# Reading a nanobody interface on RsbS

A tryptophan sits in a loop of RsbS, the negative regulator of sigma-B from Labilithrix luteola, next to a helix carrying valines and acidic side chains. Here we follow a nanobody modelled against that surface. However plausible they look, all the structures and binding effects are computed, not measured.

Target sequence: MDKNAVRKIGQMLLVVVPPDLTDSDIIELRREAVKSARKYASTWVLLDFSEVQICDSYFGRFIHSMSQMAQLVGAEAIVCGLSDAVVETLVDMGLWLEGVRVTLDVDSALALTTKAKK

Starting nanobody: EVQLVESGGGLVQAGGSLRLSCAASGFTFTVLASTWYRQAPGKEREWVAAIFQGGKTKYADSVKGRFTISRDNSKNTVYLQMNSLKPEDTAVYYCNVLATDEDAYARNYWGQGTQVTVSS

Structure prediction before any mutation:
């Protein structure tokens, strides 16, 4: 697990999703994200998938688990950086992204958070 | 509201060609995937072809080499060129678009379908 996977950017907590998530990595990453979101009073949790090239059912469950965690600490989750390969896998597995906030990249997510403040 | 309208279906003899269109009206902000499905009477809906945001395409084995998916982003339209049609291709063809709305929520949009009938 990369120690710098969870970082603060203003009111947004950036979570860089590692390319090879294990069950223990998911637990650790979620724990660190909760800790940091509470510490910084984050209102947004951005899940950056730009390093992820291979996806399985764990990533779909991870997205929903992190969204639920964000709501519990008063934040909203955004997913960004999804590659075509990851989208293909999520669609093939029937893990449709319906109802999840998605942007192309971190900059687009920052723009979304600025718009939503009003 | 986003609406998808398929067109280009019809009756054609085996060996013929058709070009299906799926036009989006309304606003979509990020299109993640556009997919064609088909459903023959009494059968389950089957996946046919997809084009993803980055341009990757994928085809079902049964249509590889005969069907080509493409898109024109300036017209918000996805196409399915169907060549060397066989009676087995007879089905209602549906367009699905996975895209975000103005609040960035991902949604699946479906068209109503267009009938393709291939006579022997």
């Amino acid at each position: 697990m990369d120690k710098n996977a969870v970082r603060k950017i203003g009111q947004m907590l950036l979570v860089v999703v590692p390319p090879d998530l294990t069950d223990s990595d998911i637990i650790e990453l979620r724990r660190e994200a909760v800790k940091s979101a509470r510490k910084y009073a984050s209102t947004w949790v951005l899940l950056d998938f730009s390093e992820v090239q291979i996806c399985d059912s764990y990533f779909g469950r991870f997205i929903h688990s992190m969204s639920q965690m964000a709501q519990l600490v008063g934040a909203e989750a955004i997913v960004c950086g999804l590659s075509d390969a990851v989208v293909e896998t999520l669609v093939d597995m029937g893990l449709w992204l319906e109802g999840v906030r998605v942007t192309l990249d971190v900059d687009s997510a920052l723009a979304l958070t600025t718009k939503a403040k009003k | 509201e986003v609406q998808l309208v398929e067109s280009g279906g019809g009756l054609v003899q085996a060996g013929g060609s058709l070009r299906l269109s799926c036009a989006a009206s309304g606003f979509t902000f990020t299109v993640l995937a556009s997919t064609w499905y088909r459903q023959a009477p009494g059968k389950e809906r089957e996946w046919v072809a997809a084009i993803f945001q980055g341009g990757k395409t994928k085809y079902a084995d049964s249509v590889k080499g005969r069907f080509t998916i493409s898109r024109d982003n300036s017209k918000n339209t996805v196409y399915l060129q169907m060549n060397s049609l066989k009676p087995e291709d007879t089905a209602v063809y549906y367009c699905n678009v996975l895209a975000t709305d103005e609040d960035a929520y991902a949604r699946n949009y479906w068209g109503q379908g267009t009938q393709v009938t291939v006579s022997s």

Numbering runs sequentially along each chain, with no antibody scheme. Substitutions are always in the nanobody, and each mutant is compared with the parent sequence, the best design so far.

## 1. K56G+T100V+A104M

K56 in CDR2 forms a salt bridge with target E88, while in CDR3, T100 touches target V102 and A104 pairs with its backbone. Does K56G+T100V+A104M improve, impair or maintain binding?

It likely impairs it severely, and no reliable complex emerges. Losing the salt bridge may contribute, but the three effects can't be separated.

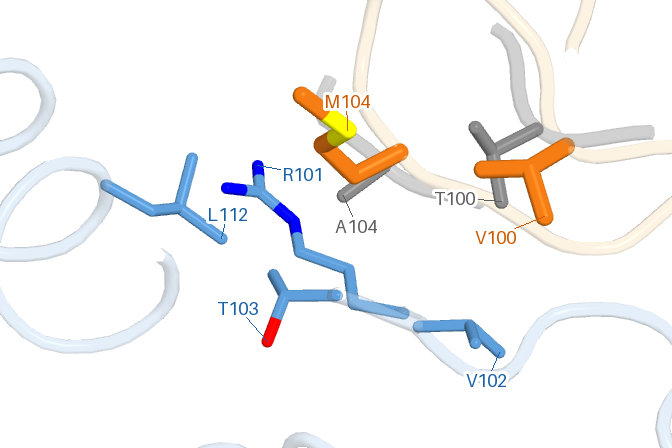
A104M and T100V near R101, V102 and L112, with old side chains gray, new ones orange and target residues blue. The close-ups each come from a single predicted structure, whose polar contacts are dashed; only those that persist from model to model count as bonds in the text.

## 2. N108T

N108 in CDR3 only grazes target W96. Does N108T hurt or help?

Neither, by prediction. Threonine hydrogen-bonds to target E98, but with no clear benefit, so the parent sequence stays.

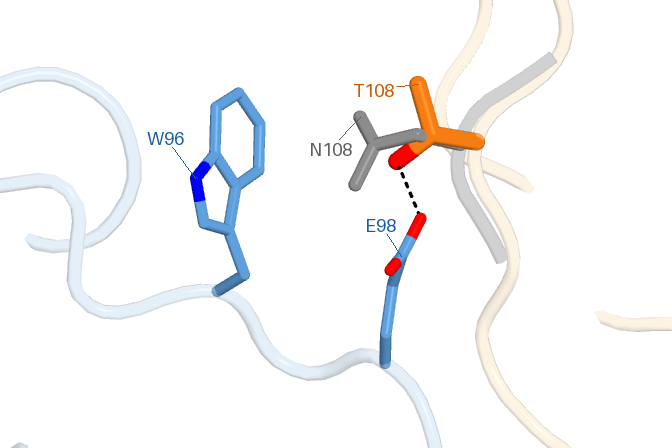
N108T beside target W96 and E98.

## 3. F52L

F52 in CDR2 lies against the target helix at D84, V87 and E88. Does F52L reduce affinity?

Yes, predicted affinity falls sharply, with no dependable placement of the nanobody. Leucine is also hydrophobic, but probably can't cover the helix as a flat ring does.

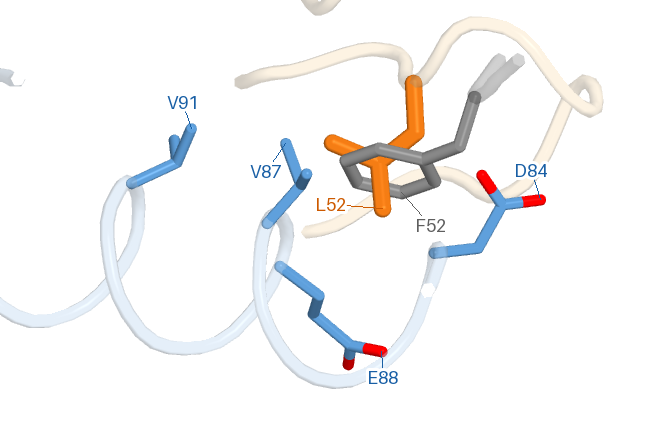
F52L with target D84, V87, E88 and V91.

## 4. F52L+Y105L+N108D

Besides F52 on the helix and N108 near target W96, this mutant changes CDR3's Y105, which lines target G99 to R101. What happens with F52L+Y105L+N108D?

Predicted binding collapses, leaving no trustworthy structure. F52L does that alone, so we learn little about its companions.

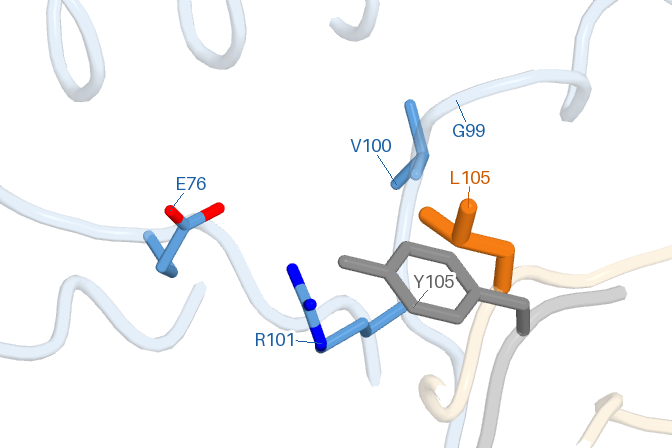
Y105L with target E76, G99, V100 and R101.

## 5. L32Y

L32 in CDR1 touches target V102. Is the L32Y mutant a poorer binder?

No, it is predicted to be better, and becomes the parent sequence. Tyrosine spans target V87, W96, V102 and L104 and hydrogen-bonds to the backbone of target T103 and L104. CDR3 also gains contacts with target W96 and E98. The ring probably fills a hydrophobic hollow that leucine only partly occupies.

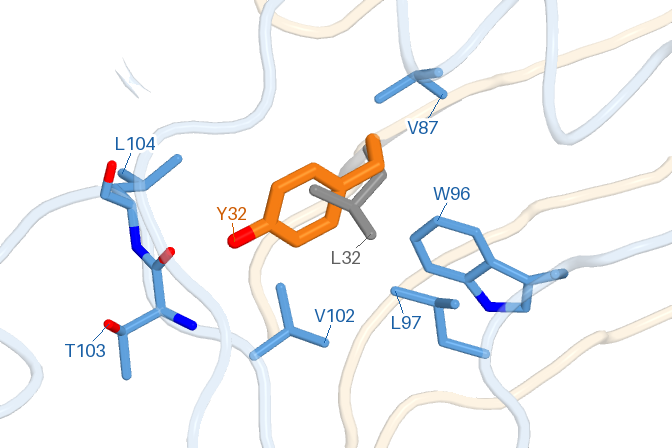
L32Y among target V87, W96, V102, T103 and L104.

## 6. Y32I

Y32 now sits between the target's helix and loop. Does Y32I improve, impair or maintain binding?

It likely impairs it badly, and no convincing complex forms. Isoleucine lacks the ring's reach, and since leucine does support a modelled complex, branching next to the backbone may also fit poorly.

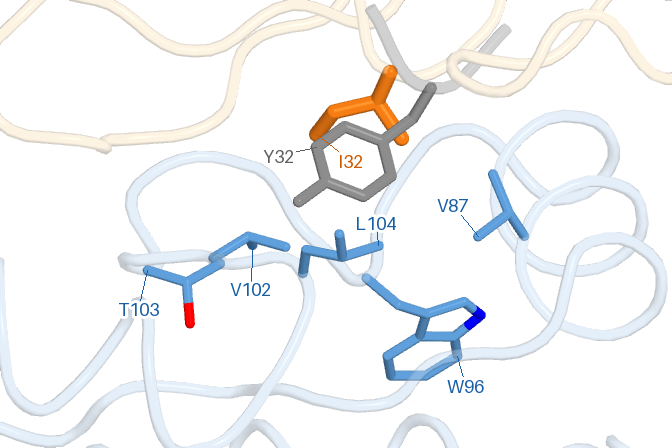
Y32I with target V87, W96, V102 and L104.

## 7. A33P+R107L+N108K

A33 in CDR1 brushes target V87 and V91, while R107 and N108 make backbone hydrogen bonds to target W96 and E98. Does A33P+R107L+N108K hurt or help?

It hurts greatly in the model, which finds no settled binding position. Proline could distort the backbone beside Y32, though any of the three might be responsible.

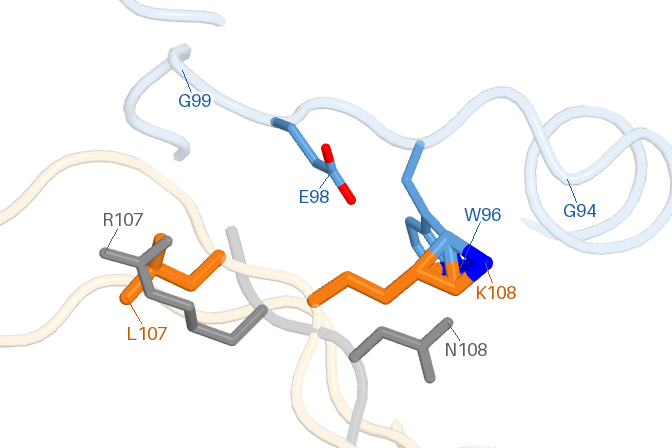
N108K and R107L near target W96, E98 and G99.

## 8. Q53R+L98K

Q53 in CDR2 touches target L104 and makes a backbone hydrogen bond to target D84. L98 in CDR3 rests on target W96. Does Q53R+L98K reduce affinity?

No, predicted affinity rises, and both substitutions carry forward. R53 keeps the L104 contact, and K98 reaches target V91 as well as W96, although CDR2 loses some hydrogen bonds to D84. Long basic side chains may suit a site both greasy and acidic, but neither earns the credit alone.

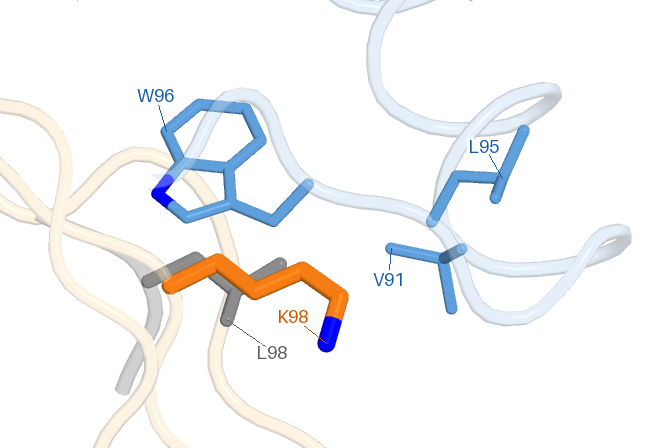
L98K with target V91, L95 and W96.

## 9. T100D

T100 leans on target V102. What happens with T100D?

Predicted binding stays put, as does the parent sequence. Aspartate hardly reaches V102, but the nanobody's A106 picks up that contact, perhaps compensating.

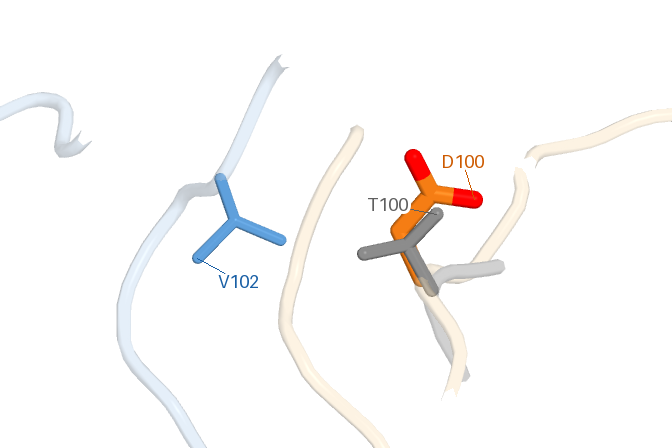
T100D beside target V102.

## 10. R53S

R53 lies against target L104. Is the R53S mutant a poorer binder?

Yes, a much poorer one by prediction. Serine hydrogen-bonds to target D84 but leaves L104, and F52 loses contact with D84. Glutamine and arginine both reach L104, so length may matter here.

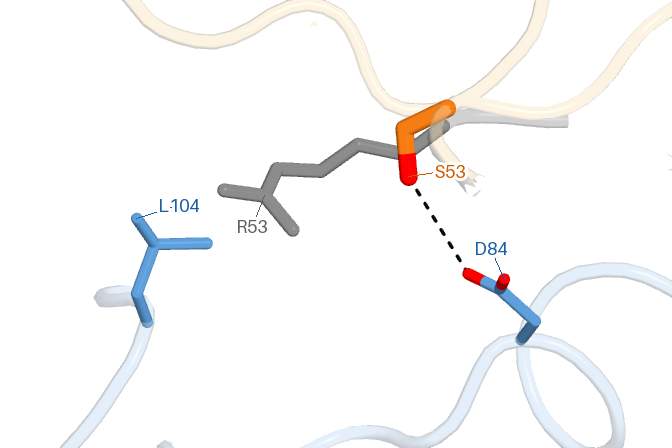
R53S with target D84 and L104.

## 11. G54R+K58N+T100Y

In CDR2, G54's backbone hydrogen-bonds to target D84, and K58 forms salt bridges with target E88 and D92. T100 touches target V102. Does G54R+K58N+T100Y improve, impair or maintain binding?

It likely impairs it heavily. R54 pairs with D84 and Y100 reaches target W96, but N58 holds only D92, and Y32 slips off target V102 and L104. The new contacts apparently don't repay those losses.

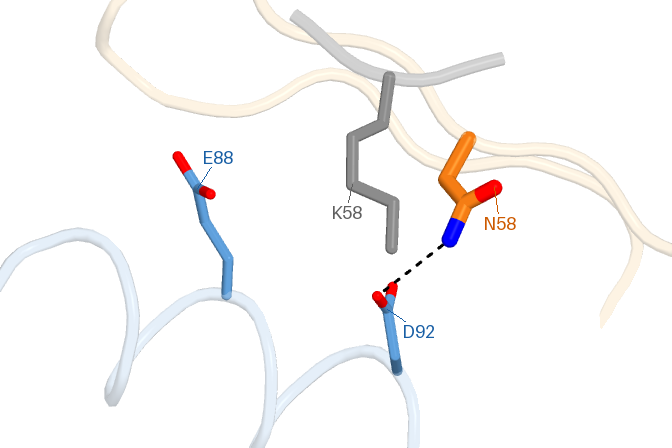
K58N with target E88 and D92.

## 12. Y32F+G54H+T100P

Y32 occupies the hydrophobic hollow, G54 meets target D84 and T100 meets target V102. Does Y32F+G54H+T100P hurt or help?

It hurts, according to the model. F32 keeps tyrosine's neighbours, H54 adds bonding to D84 and P100 still touches V102. The nanobody's N108 leaves target W96, but the contacts offer no clear explanation.

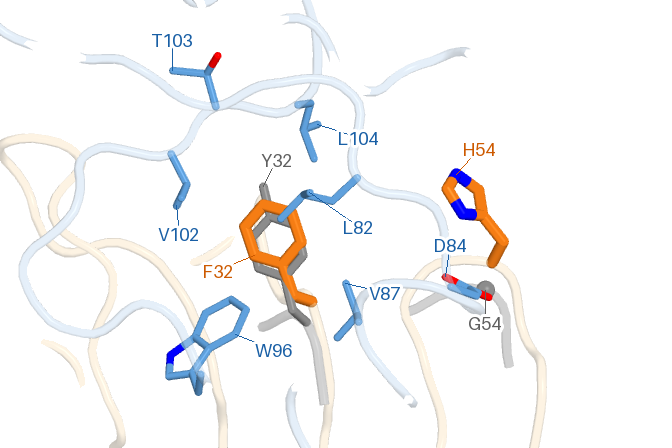
Y32F and G54H with target D84, V87, W96, V102 and L104.

## 13. A33F+F52Y+K58H

A33 skims the target helix, F52 covers it from D84 to V91, and K58 pairs with its E88 and D92. Does A33F+F52Y+K58H reduce affinity?

Yes, predicted affinity drops. F33 meets V91, but Y52 holds only D84 and E88, and H58 makes no salt bridges. Lost charge pairing is one plausible cause.

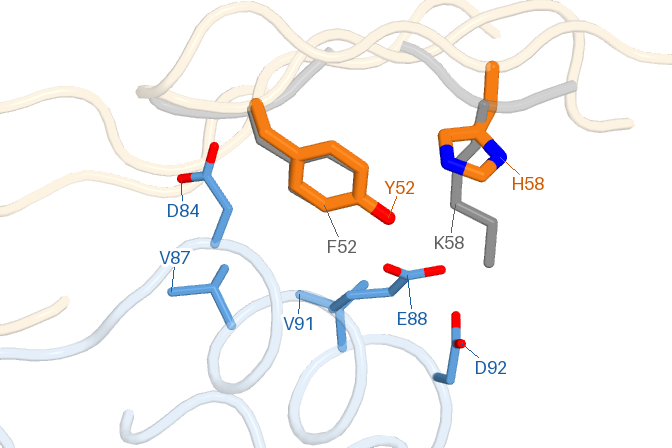
F52Y and K58H with target D84, V87, E88, V91 and D92.

## 14. F52Y+A104Y+N108T

F52 covers the helix, A104 touches target L112 and pairs with the backbone of target V102, and N108 contacts target W96 and E98. What happens with F52Y+A104Y+N108T?

Predicted binding increases, giving a new parent sequence. Y52 shifts along the helix to hydrogen-bond with target D92, Y104 keeps the backbone pairing and adds target T103, and T108 hydrogen-bonds to E98. Y32 and R53 loosen from target L104. N108T was neutral in an earlier parent, which hints at the tyrosines without isolating either.

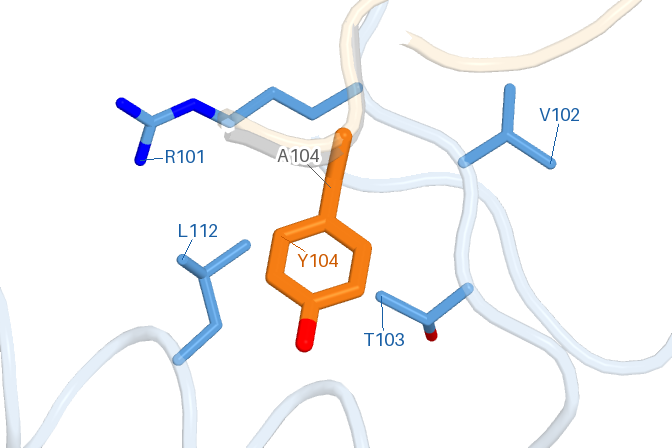
A104Y with target R101, V102, T103 and L112.

## 15. K58H

K58 still bridges target E88 and D92. Is the K58H mutant a poorer binder?

Yes, it is predicted to be poorer. Histidine, shorter and mostly uncharged, only brushes D92. This lone substitution suggests that the salt bridges matter, and that their loss contributed in mutants 11 and 13.

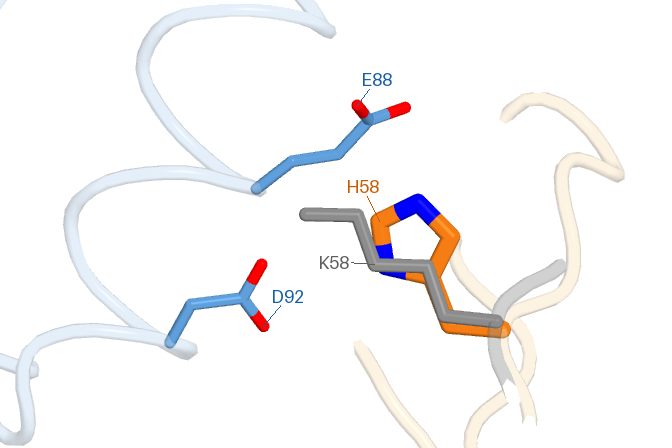
K58H with target E88 and D92.

## 16. G54D+Y104F+Y105W

G54 now scarcely touches target D84, Y104 lies on target T103 and L112, and Y105 hydrogen-bonds to target E76 and R101. Does G54D+Y104F+Y105W improve, impair or maintain binding?

It likely impairs it. F104 preserves its contacts, but W105 loses the hydrogen bonds, and D54 puts negative charge near target D84 and E88. Either could be costly.

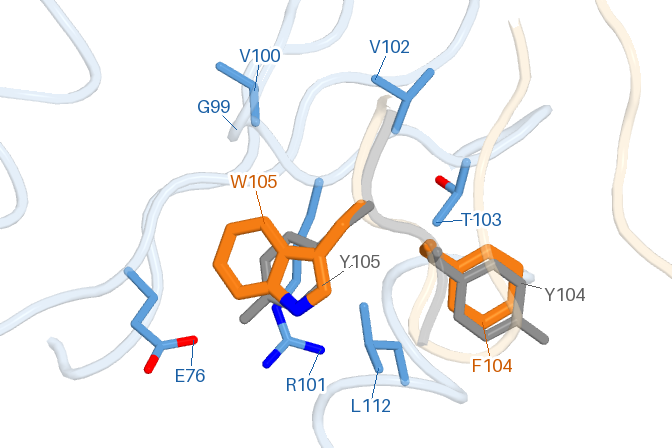
Y104F and Y105W with target E76, R101, T103 and L112.

## 17. Y52W+R53Q+T100V

Y52 hydrogen-bonds to target D92, R53 grazes target D84 and L104, and T100 touches target V102. Does Y52W+R53Q+T100V hurt or help?

It hurts predicted binding badly. Q53 meets D84 and L104, and V100 keeps V102, but W52 sits back toward D84, off target V91 and D92. K56 and K58 also fit less snugly against target E88, so the larger ring may be displacing CDR2.

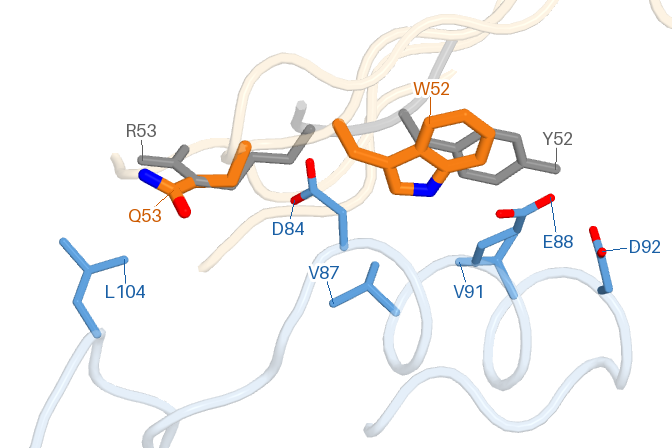
Y52W and R53Q with target D84, E88, V91, D92 and L104.

## 18. Y104I+A106L

Y104 covers target T103 and L112, while A106 touches target W96 and L97 and pairs with the backbone of target G99 and V100. Does Y104I+A106L reduce affinity?

Yes, predicted affinity decreases. The backbone pairing survives and L106 adds target V102, but I104 leaves T103, and the nanobody's D103 and Y105 lose hydrogen bonds to target R101 and E76, respectively. The new shapes may nudge CDR3 out of place.

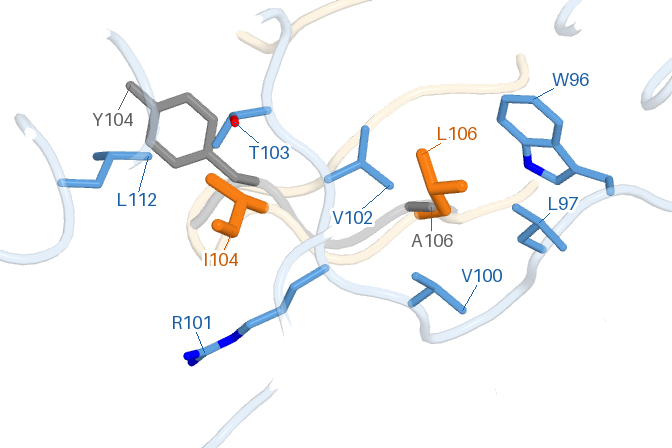
A106L and Y104I with target W96, L97, R101, V102 and L112.

## 19. G54E+T100S

G54 sits just off target D84, and T100 rests on target V102. What happens with G54E+T100S?

Predicted binding holds steady, so neither is kept. E54 hydrogen-bonds to D84's backbone despite their like charges, S100 nearly lets go of V102, and Y52 loses its bond to target D92. Gains and losses seem to cancel.

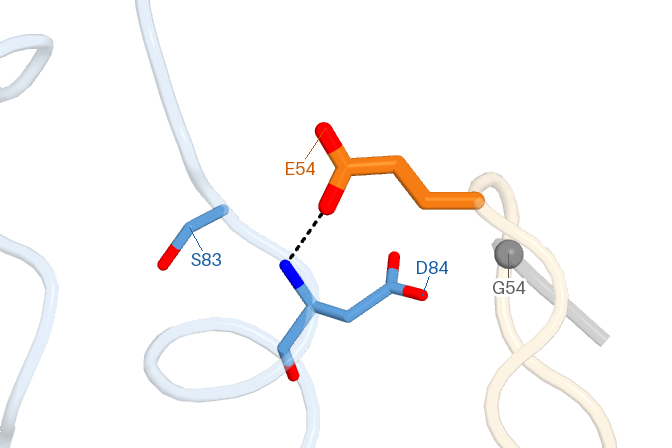
G54E with target S83 and D84.

## What RsbS wants from a binder

The best design is mutant 14, carrying L32Y+F52Y+Q53R+L98K+A104Y+N108T. It is predicted to bind far better than the start, with a confidently modelled interface.

Final nanobody: EVQLVESGGGLVQAGGSLRLSCAASGFTFTVYASTWYRQAPGKEREWVAAIYRGGKTKYADSVKGRFTISRDNSKNTVYLQMNSLKPEDTAVYYCNVKATDEDYYARTYWGQGTQVTVSS

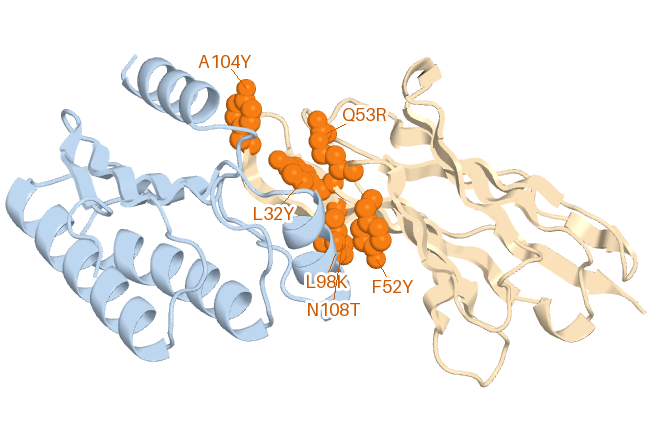
The final complex, with the target pale blue, the nanobody pale orange and side chains that differ from the start as orange spheres.

The predictions favor tyrosine at nanobody position 32, against target V87, W96 and V102. On the helix, they favor a six-membered aromatic ring at 52 and lysine at 58 to pair with target E88 and D92, with K56 also meeting E88. The best design has long basic side chains at 53 and 98, the latter lying across target V91 and W96.

CDR3 follows the target's loop through backbone hydrogen bonds, with tyrosines at 104 and 105 and a small alanine at 106, though these were only changed in combinations. Position 100 tolerates small polar residues.

The clearest substitutions to avoid, each predicted to weaken binding on its own, are isoleucine at 32, leucine at 52, serine at 53 and histidine at 58. Extra contacts with target D84 bring no evident reward.